# Substitutions in a minibinder against a DUF5678 protein

The target is a DUF5678 domain-containing protein from Acidobacteriota, and the sequence used may be just one domain of it.

Target sequence: MATLEQIINEARALTPAERRRLHQVLERELEQPAPAKESKPAYPTHEQERAWLEAHRDEYLGEWVALDGDRLLAHGPDARKVYEAARAKGVEAPFVERVQPKVDAFMGGWL

The binder has 81 residues.

Starting sequence: SPEMERVREMLEILRWLGEESRRLGRPVHVELRDIDGNIYRFEIHPDDPPSLPPYETLEAHVPVENILKASVPSFSVVPPQ

Predicted structure:
């Protein structure tokens, strides 16, 4: 039986019509009772990092950044490389985030 | 398709985060967000089976109907304590 990963790899070769069909099949399997939304786990909030992002969003829009508190360790287009650059500076647990535009729900859509 | 490319990127990130978590022996916090504003937070653990496909991690934490809408906006390794 094919795994989801195998199915997704095969989907790269599908026509648009076949991709729409796959989406319909997946949606049909999901018409079981809707799951309740999960409560949030008690993780660190990264308040300093998030404040840094609010202050610098426009400067790094569309890039990944790696932060340690209010300090920018690295930035760039590839998450793994940004993470690795931050580790190379001696920070073992950087906060890594893709800087996204502030999206008004009316105008909608992550890009 | 753009949707499939986002899913592919998500799975690739989750895969190497699993490799990194096992290499470090520390969990990784992941936050996913969809275009409707739903937020999904979970951990990838070094105890997870090495053969666990990334899609099972997604299915455990994200309703399948929302996977095509989601992206990986952030992650962090749990600090050593």
């Amino acid at each position: 039986m094919a795994t989801l990963e195998q199915i997704i790899n095969e989907a790269r070769a599908l026509t648009p019509a076949e991709r729409r069909r796959l989406h319909q099949v997946l949606e049909r399997e999901l018409e079981q009772p809707a799951p309740a939304k999960e409560s949030k786990p008690a993780y660190p909030t990264h308040e300093q990092e998030r404040a840094w992002l609010e202050a610098h969003r426009d400067e790094y829009l569309g890039e990944w950044v790696a932060l340690d508190g209010d300090r920018l360790l690295a930035h760039g287009p590839d998450a793994r490389k940004v993470y690795e650059a931050a580790r190379a500076k001696g920070v073992e647990a950087p906060f890594v985030e893709r800087v996204q535009p502030k999206v008004d729900a009316f105008m909608g859509g992550w890009l | 398709s753009p949707e499939m490319e986002r899913v592919r990127e998500m799975l690739e990130i989750l895969r190497w985060l699993g490799e990194e978590s096992r290499r470090l022996g520390r969990p990784v916090h992941v936050e996913l967000r969809d275009i409707d504003g739903n937020i999904y937070r979970f951990e990838i653990h070094p105890d997870d089976p090495p053969s666990l496909p990334p899609y099972e991690t997604l299915e455990a934490h994200v309703p399948v109907e929302n996977i095509l809408k989601a992206s990986v906006p952030s992650f962090s390794v749990v600090p050593p304590q």

The target's site spans a strand surface (W64 and F95 through R98), a helical face (A79, R80, Y83, R87) and nearby loops (including Y43 and A93). At the start, the binder's first helix lies against the helical face and W64, its third strand pairs with target V96, and its other strands approach target Y43 and R50.

Every structure and binding outcome here is computed, and none is measured. Each round makes substitutions in the best design so far and is compared with it.

## Round 1

Mutant R8M/E20R/E43R shows sharply diminished predicted binding, and the starting design stays. No reliable pose emerges, so the new contacts are unknown. Binder E20, in the first helix, normally hydrogen-bonds to target Y83, while E43 in the second strand rests on target Y43. Adding arginines opposite an arginine-rich site may cause repulsion, though no single substitution can be blamed.

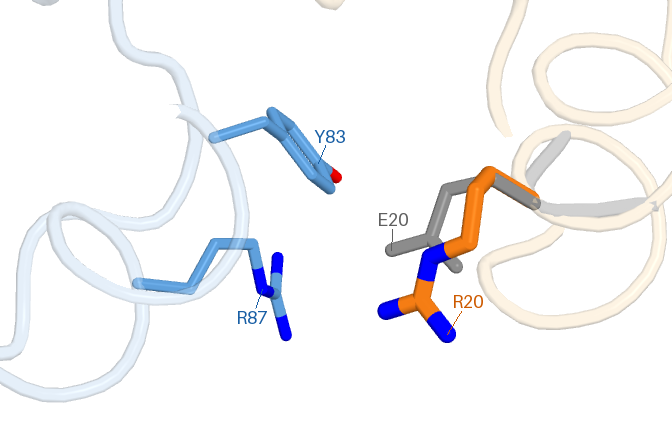
E20R is overlaid on the earlier pose near target Y83 and R87, with the old side chain gray, the new one orange and target residues blue. In every panel, a dashed line is a polar contact in that particular model; the text follows the consensus of the predictions, so the two can differ.

## Round 2

In the H29I/I35L/S76I variant, predicted recognition of the target is intact but no better, so it is not kept. Binder I29 takes over the histidine's packing on target Y43, and loop residue L35 only grazes target V103. In the third strand, I76 adds target H46 to the serine's contact with F95. Binder L24 leaves target R87 as the pose shifts, possibly offsetting that gain.

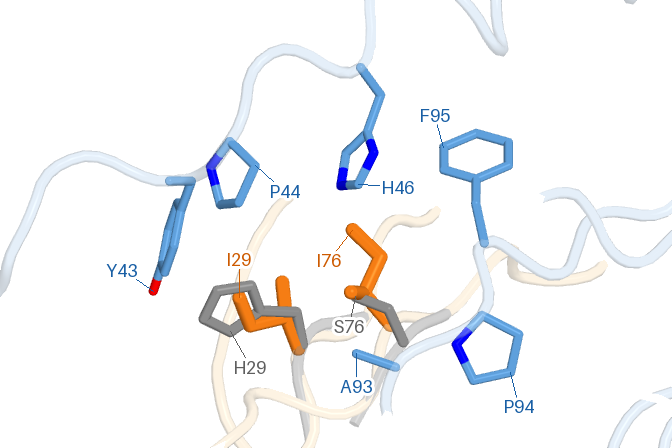
S76I and H29I are shown in the new pose with target Y43, H46 and F95.

## Round 3

The predicted binding change for F42N/F75Y is a decrease, and the pair is dropped. Binder F75 packs on target Y83 and V96 and pairs with the V96 backbone, whereas Y75 only brushes V96. The added hydroxyl may fit poorly in this nonpolar spot. N42 also loses a faint contact with target Y43, and removing that phenylalanine could disturb the binder's own fold.

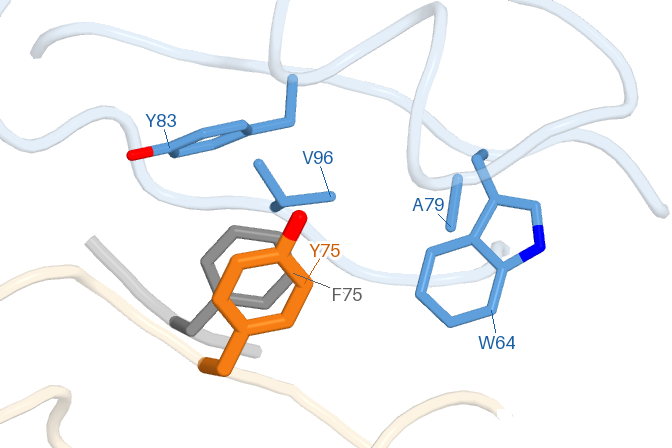
F75Y is shown with target W64, A79, Y83 and V96.

## Round 4

Mutant E20L/E43D/L68M preserves predicted binding, leaving the starting design in place. Binder L20 still packs on target Y83 without the glutamate's hydrogen bond, suggesting that this bond is dispensable. D43 gains a hydrogen bond to target Y43, which may compensate, and M68 stays off the interface. In the shifted pose, binder S71 reaches target W110, while R23 and L24 move away from target R87.

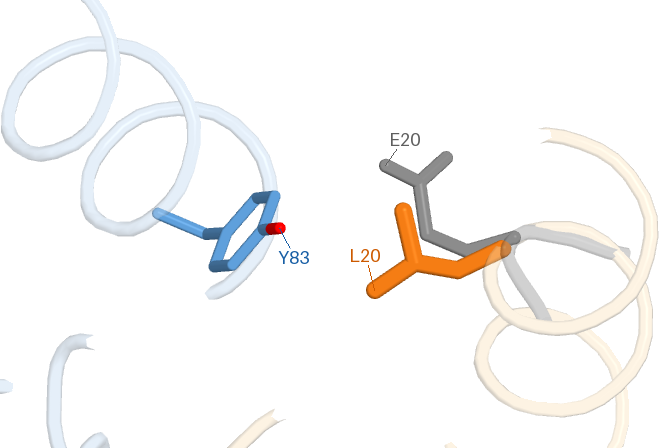
E20L is shown in the new pose beside target Y83.

## Round 5

In the W16F/S76R variant, predicted recognition is better, and this becomes the best design so far. In the first helix, the smaller F16 keeps the tryptophan's packing on target R80 and Y83 but releases A79. Binder R76 reaches much farther than serine, packing on target P44, A93 and F95, forming a salt bridge with E49 and hydrogen-bonding to the A93 backbone. Either an easier fit against the helix or this longer reach could explain the gain.

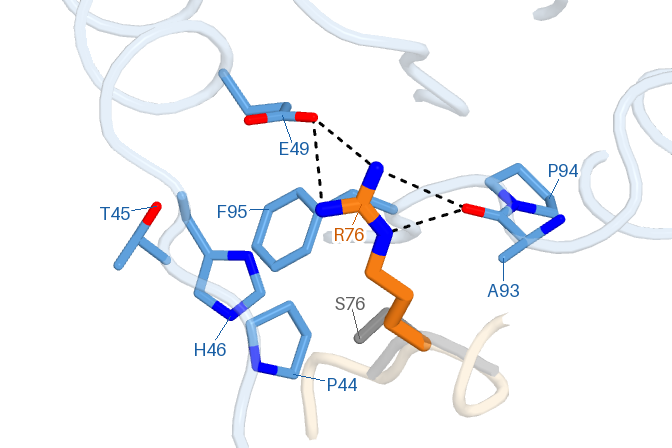
S76R is shown with target P44, E49, A93 and F95.

## Round 6

The predicted binding change for F16W/L24Y/V78Y is a large decrease, so all are discarded. Binder W16 regains target A79, but binder I13 loses it, and R76 slips off target P44. Y24 adds a hydrogen bond to target R87, and loop residue Y78 skims target A93. The larger side chains may push the binder out of its seat, although the contacts alone hardly explain so steep a fall.

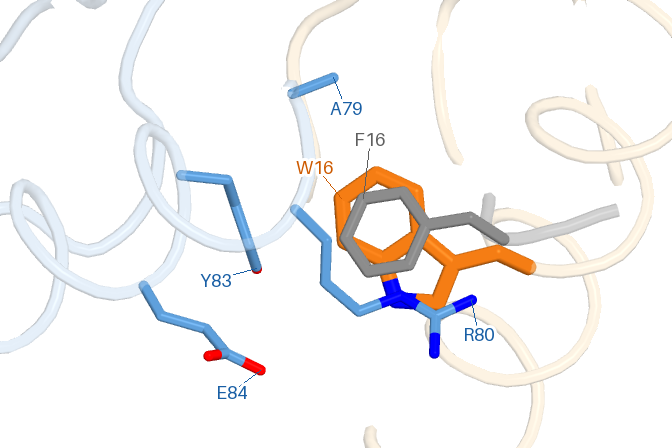
F16W is shown with target A79, R80, Y83 and E84.

## Round 7

Mutant E31R/V72G/F75M preserves predicted binding, but in a different pose, and is not kept. Binder G72 loses the valine's packing on target W64 and R98, and M75 loses the phenylalanine's hold on Y83 and V96. Instead, first-strand R31 forms salt bridges with target E49 and D68 and backbone bonds with P94 and V96. Because the interface is rearranged, this says little about whether methionine could replace F75 in the original pose.

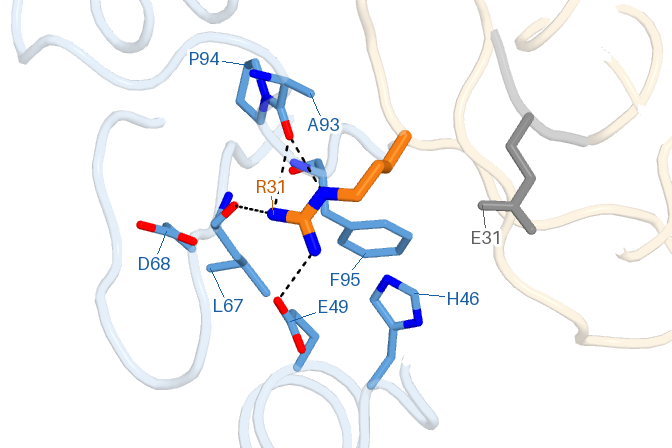
E31R is shown in the new pose with target H46, E49, D68, P94 and F95.

## Round 8

In the I35K/P73M variant, predicted recognition is better, and both substitutions are carried forward. Binder P73 only grazes target W64, whereas M73 makes a backbone hydrogen bond with target R98. Proline lacks an amide hydrogen, so replacing it plausibly lets the third strand pair farther along the target's strand. Loop residue K35 gives up faint contacts with target G108 and G109, and its contribution cannot be separated.

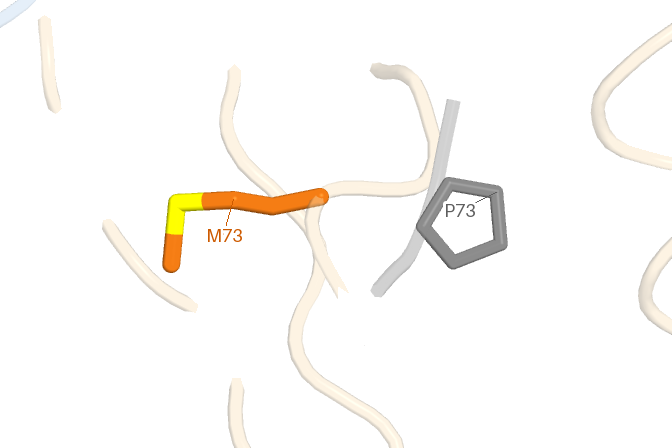
P73M is shown in the new pose, with no target residue close enough to be drawn.

## Round 9

The predicted binding change for M4E/I39T is negligible, and the round 8 design stays. Neither binder position, one in the first helix and one in the second strand, holds a steady target contact before or after. Making them more polar apparently matters little to the interface.

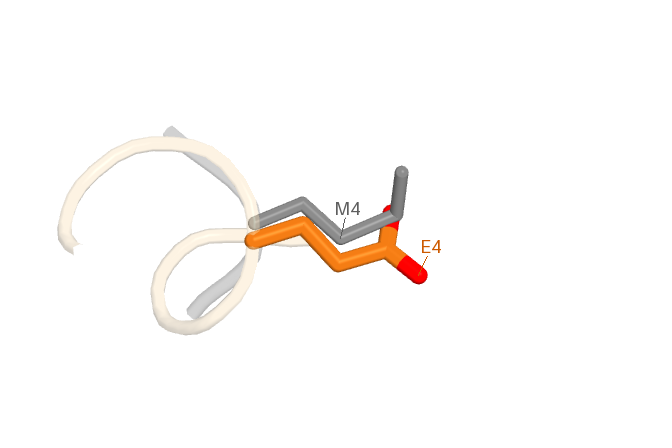
M4E is shown in the new pose, with no target residue near enough to appear.

## Round 10

Mutant L24E/H45F/M73F preserves predicted binding and is set aside. Binder E24 trades packing on target R87 for a salt bridge with it. F73 keeps the backbone bond to target R98 and adds packing on E97 and Q100. Against these gains, loop residue F45 loses a slight contact with target K37, and binder E31 loses its salt bridge to target R50, so the effects may cancel.

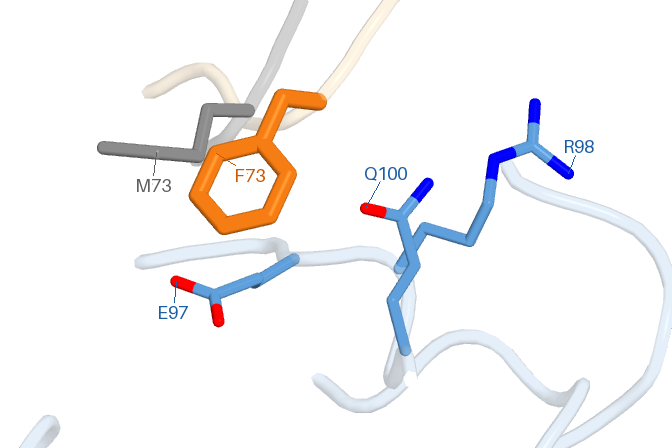
M73F is shown with target E97, R98 and Q100.

## Round 11

In the E9R/E20D variant, predicted recognition is poorer, and the pair is dropped. Binder E9, in the first helix, forms a salt bridge with target R98, while R9 has no steady partner. The shorter D20 retains both the hydrogen bond and the packing with target Y83. That makes the charge reversal the likelier cause, although it is not tested alone.

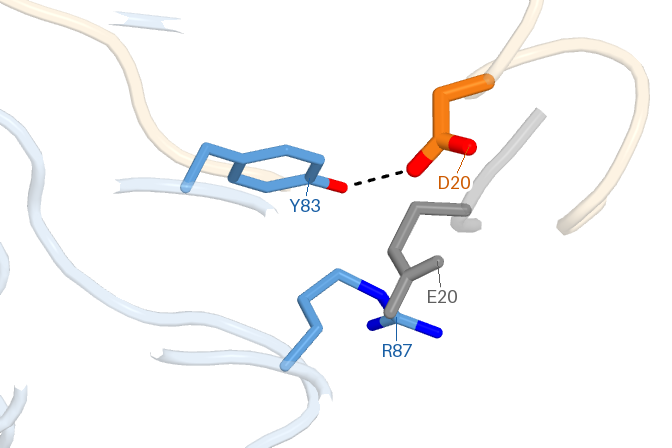
E20D is shown with target Y83 and R87.

## Round 12

The predicted binding change for E12D/V72I is essentially none, so neither is kept. Binder position 12 stays clear of the target with either acid. In the third strand, I72 packs on target W64 just as valine does, and its extra carbon finds no new partner.

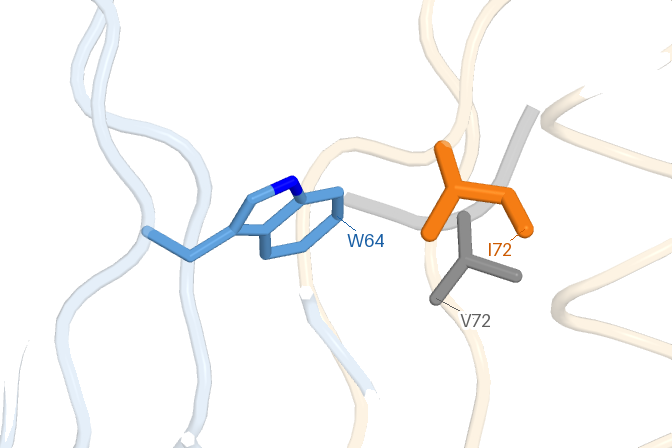
V72I is shown against target W64.

## Round 13

Mutant E43H/V72L preserves predicted binding and is also set aside. Binder L72 maintains the packing on target W64, which seems to accept several aliphatic shapes. Binder E43 now rests on target P41, and histidine only brushes P41 and A42, suggesting that this loop contact contributes little.

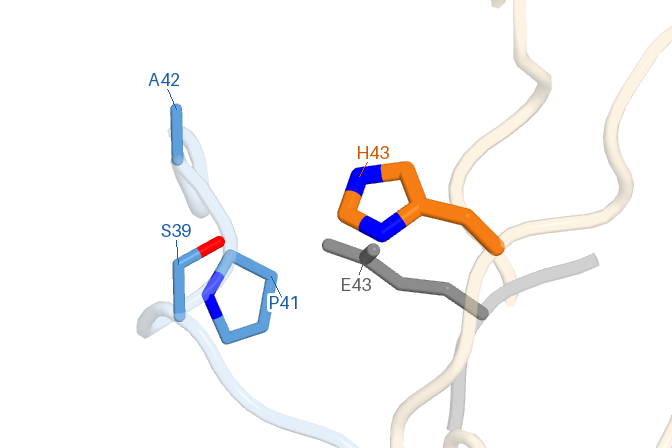
E43H is shown with target S39, P41 and A42.

## Round 14

In the M73F/R76S variant, predicted recognition is intact, and the round 8 design remains. Binder F73 again adds packing on target E97 and Q100. S76 loses the arginine's contacts with target H46, but packs on Y43 and F95 and hydrogen-bonds to the backbone of A93 and P94. Arginine therefore looks replaceable here, at least alongside F73, which cautions against crediting it alone for round 5.

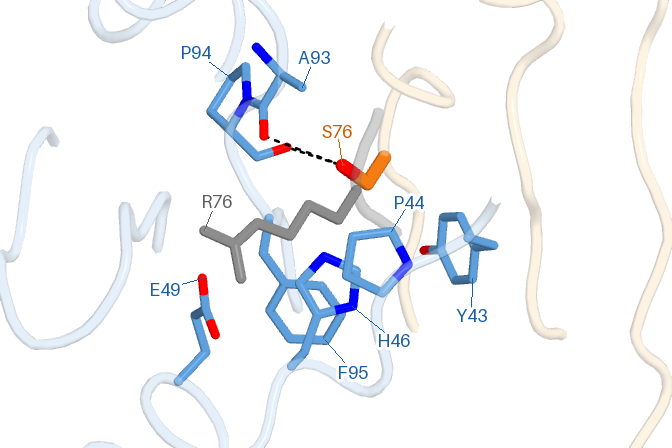
R76S is shown with target Y43, H46, A93, P94 and F95.

## Round 15

The predicted binding change for E12I/L24V is a large decrease, and both are discarded. The variant has no dependable pose. Beforehand, binder L24 packs on target R87 and E12 has no steady contact, which does little to explain the collapse. Both new residues are beta-branched and less suited to helices, so they may unsettle the binder's first helix.

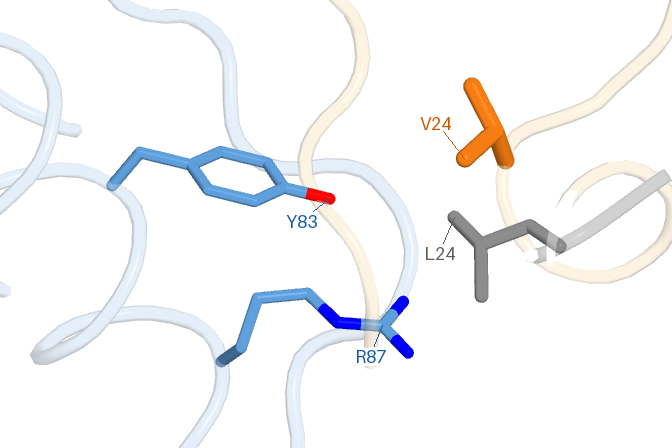
L24V is overlaid on the earlier pose near target Y83 and R87.

## Round 16

Mutant R23K/F75H shows diminished predicted binding and is dropped. Binder K23 no longer holds a positive charge close to target R87, which should if anything help. H75 keeps target Y83 and V96, including the backbone bond, but loses the phenylalanine's packing on W64 and A79. The smaller, more polar ring probably fills this hydrophobic pocket less well.

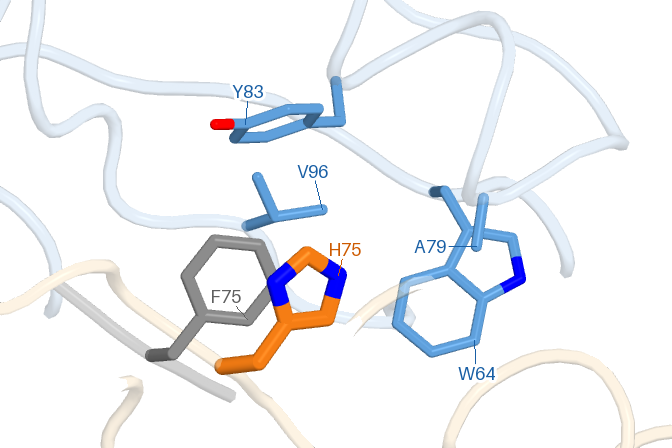
F75H is shown with target W64, A79, Y83 and V96.

## Round 17

In the R23D/R33S variant, predicted recognition is intact, with no gain to carry forward. Binder D23 removes the like-charge pairing with target R87 but forms no salt bridge. In the first strand, S33 loses the arginine's hydrogen bond to target Q100, while binder V72 gains a backbone hydrogen bond to target R98. These changes may be minor or may balance.

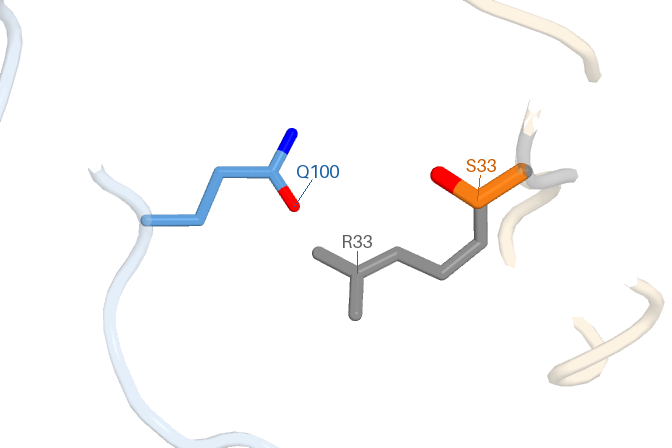
R33S is shown in the new pose near target Q100.

## Round 18

The predicted binding change for H29A/A60W/F75I is a large decrease, and the variant is discarded. No credible pose is found. The substitutions remove the binder's H29 ring from target Y43 and its F75 ring from the pocket of target W64, A79, Y83 and V96. They also add bulk to the binder's second helix, away from the target. Losing F75 is a plausible cause, but the others could contribute.

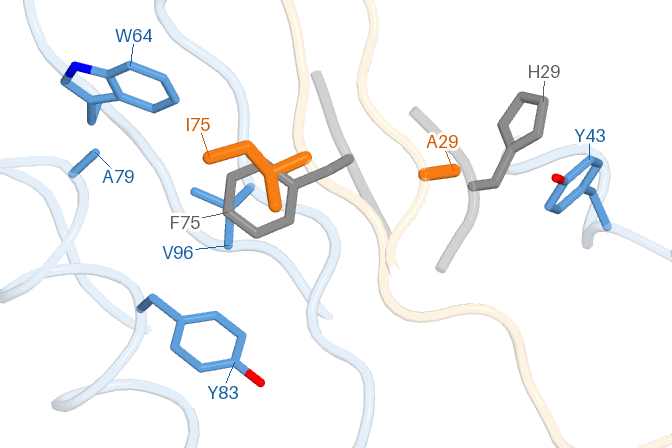
F75I and H29A are shown with target Y43, W64, A79, Y83 and V96.

## Round 19

Mutant E19Q/V64A/S71I shows enhanced predicted binding and is kept. Binder S71 has no steady contact, whereas I71 packs on target R98 and W110, giving the third strand a new hydrophobic hold. As the pose shifts, binder V72 gains a backbone hydrogen bond to target R98 and M73 packs on Q100, though binder R41 approaches the like-charged target R50. Q19 gives up a faint contact with target R80, and binder A64 touches no target residue. I71 is the likeliest contributor, but it is not isolated.

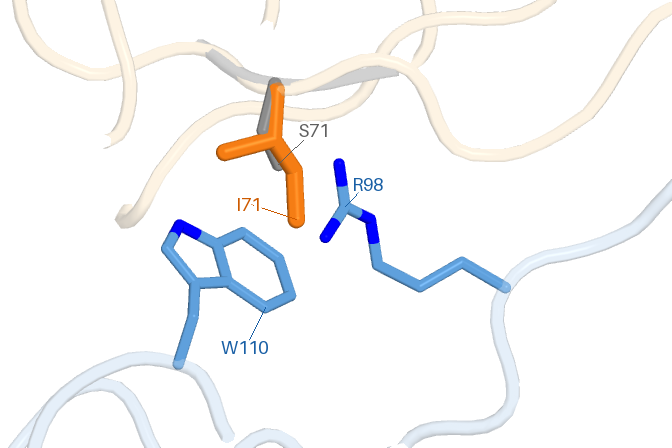
S71I is shown in the new pose with target R98 and W110.

## The final design

The round 19 design is the best overall, with a confidently modelled interface and far better predicted binding than the start. It carries W16F, E19Q, I35K, V64A, S71I, P73M and S76R.

Final sequence: SPEMERVREMLEILRFLGQESRRLGRPVHVELRDKDGNIYRFEIHPDDPPSLPPYETLEAHVPAENILKAIVMSFRVVPPQ

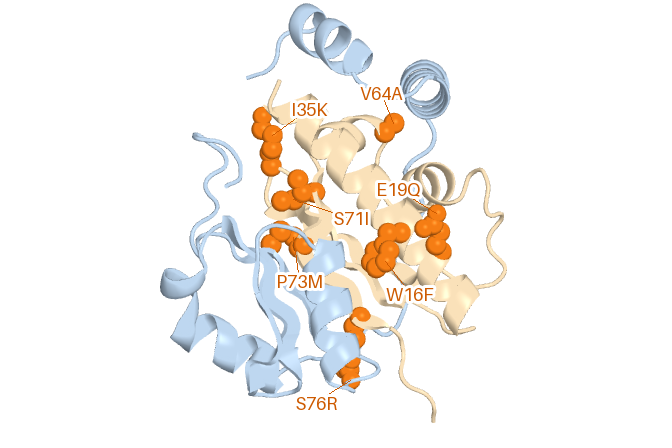
The final complex shows the target in pale blue and the binder in pale orange, with side chains that differ from the start as orange spheres.

## What this target wants

The predictions favor a binder strand paired with the target's V96 to R98 stretch. Phenylalanine at binder position 75 suits the pocket formed by target W64, A79, Y83 and V96. Every variant replacing it is predicted to bind less well or adopts another pose. Position 73 appears to need a backbone free to bond with target R98, which methionine and phenylalanine both provide and proline does not.

Aliphatic side chains suit the adjoining positions: valine, isoleucine or leucine at 72 against target W64, and isoleucine at 71 against R98 and W110. Position 76, beside target F95, is more permissive, accepting arginine, serine or isoleucine.

On the binder's first helix, the models favor glutamate at 9 opposite target R98, and phenylalanine over tryptophan at 16 against R80 and Y83. Glutamate or leucine serves at 20 on target Y83, and at 24 on R87.

The predictions argue against arginine at 9 or 20, polar rings at 75, extra aromatic bulk at 16, 24 and 78, and beta-branched residues at 12 and 24. All these preferences come from substitutions made in combination, so each remains an inference.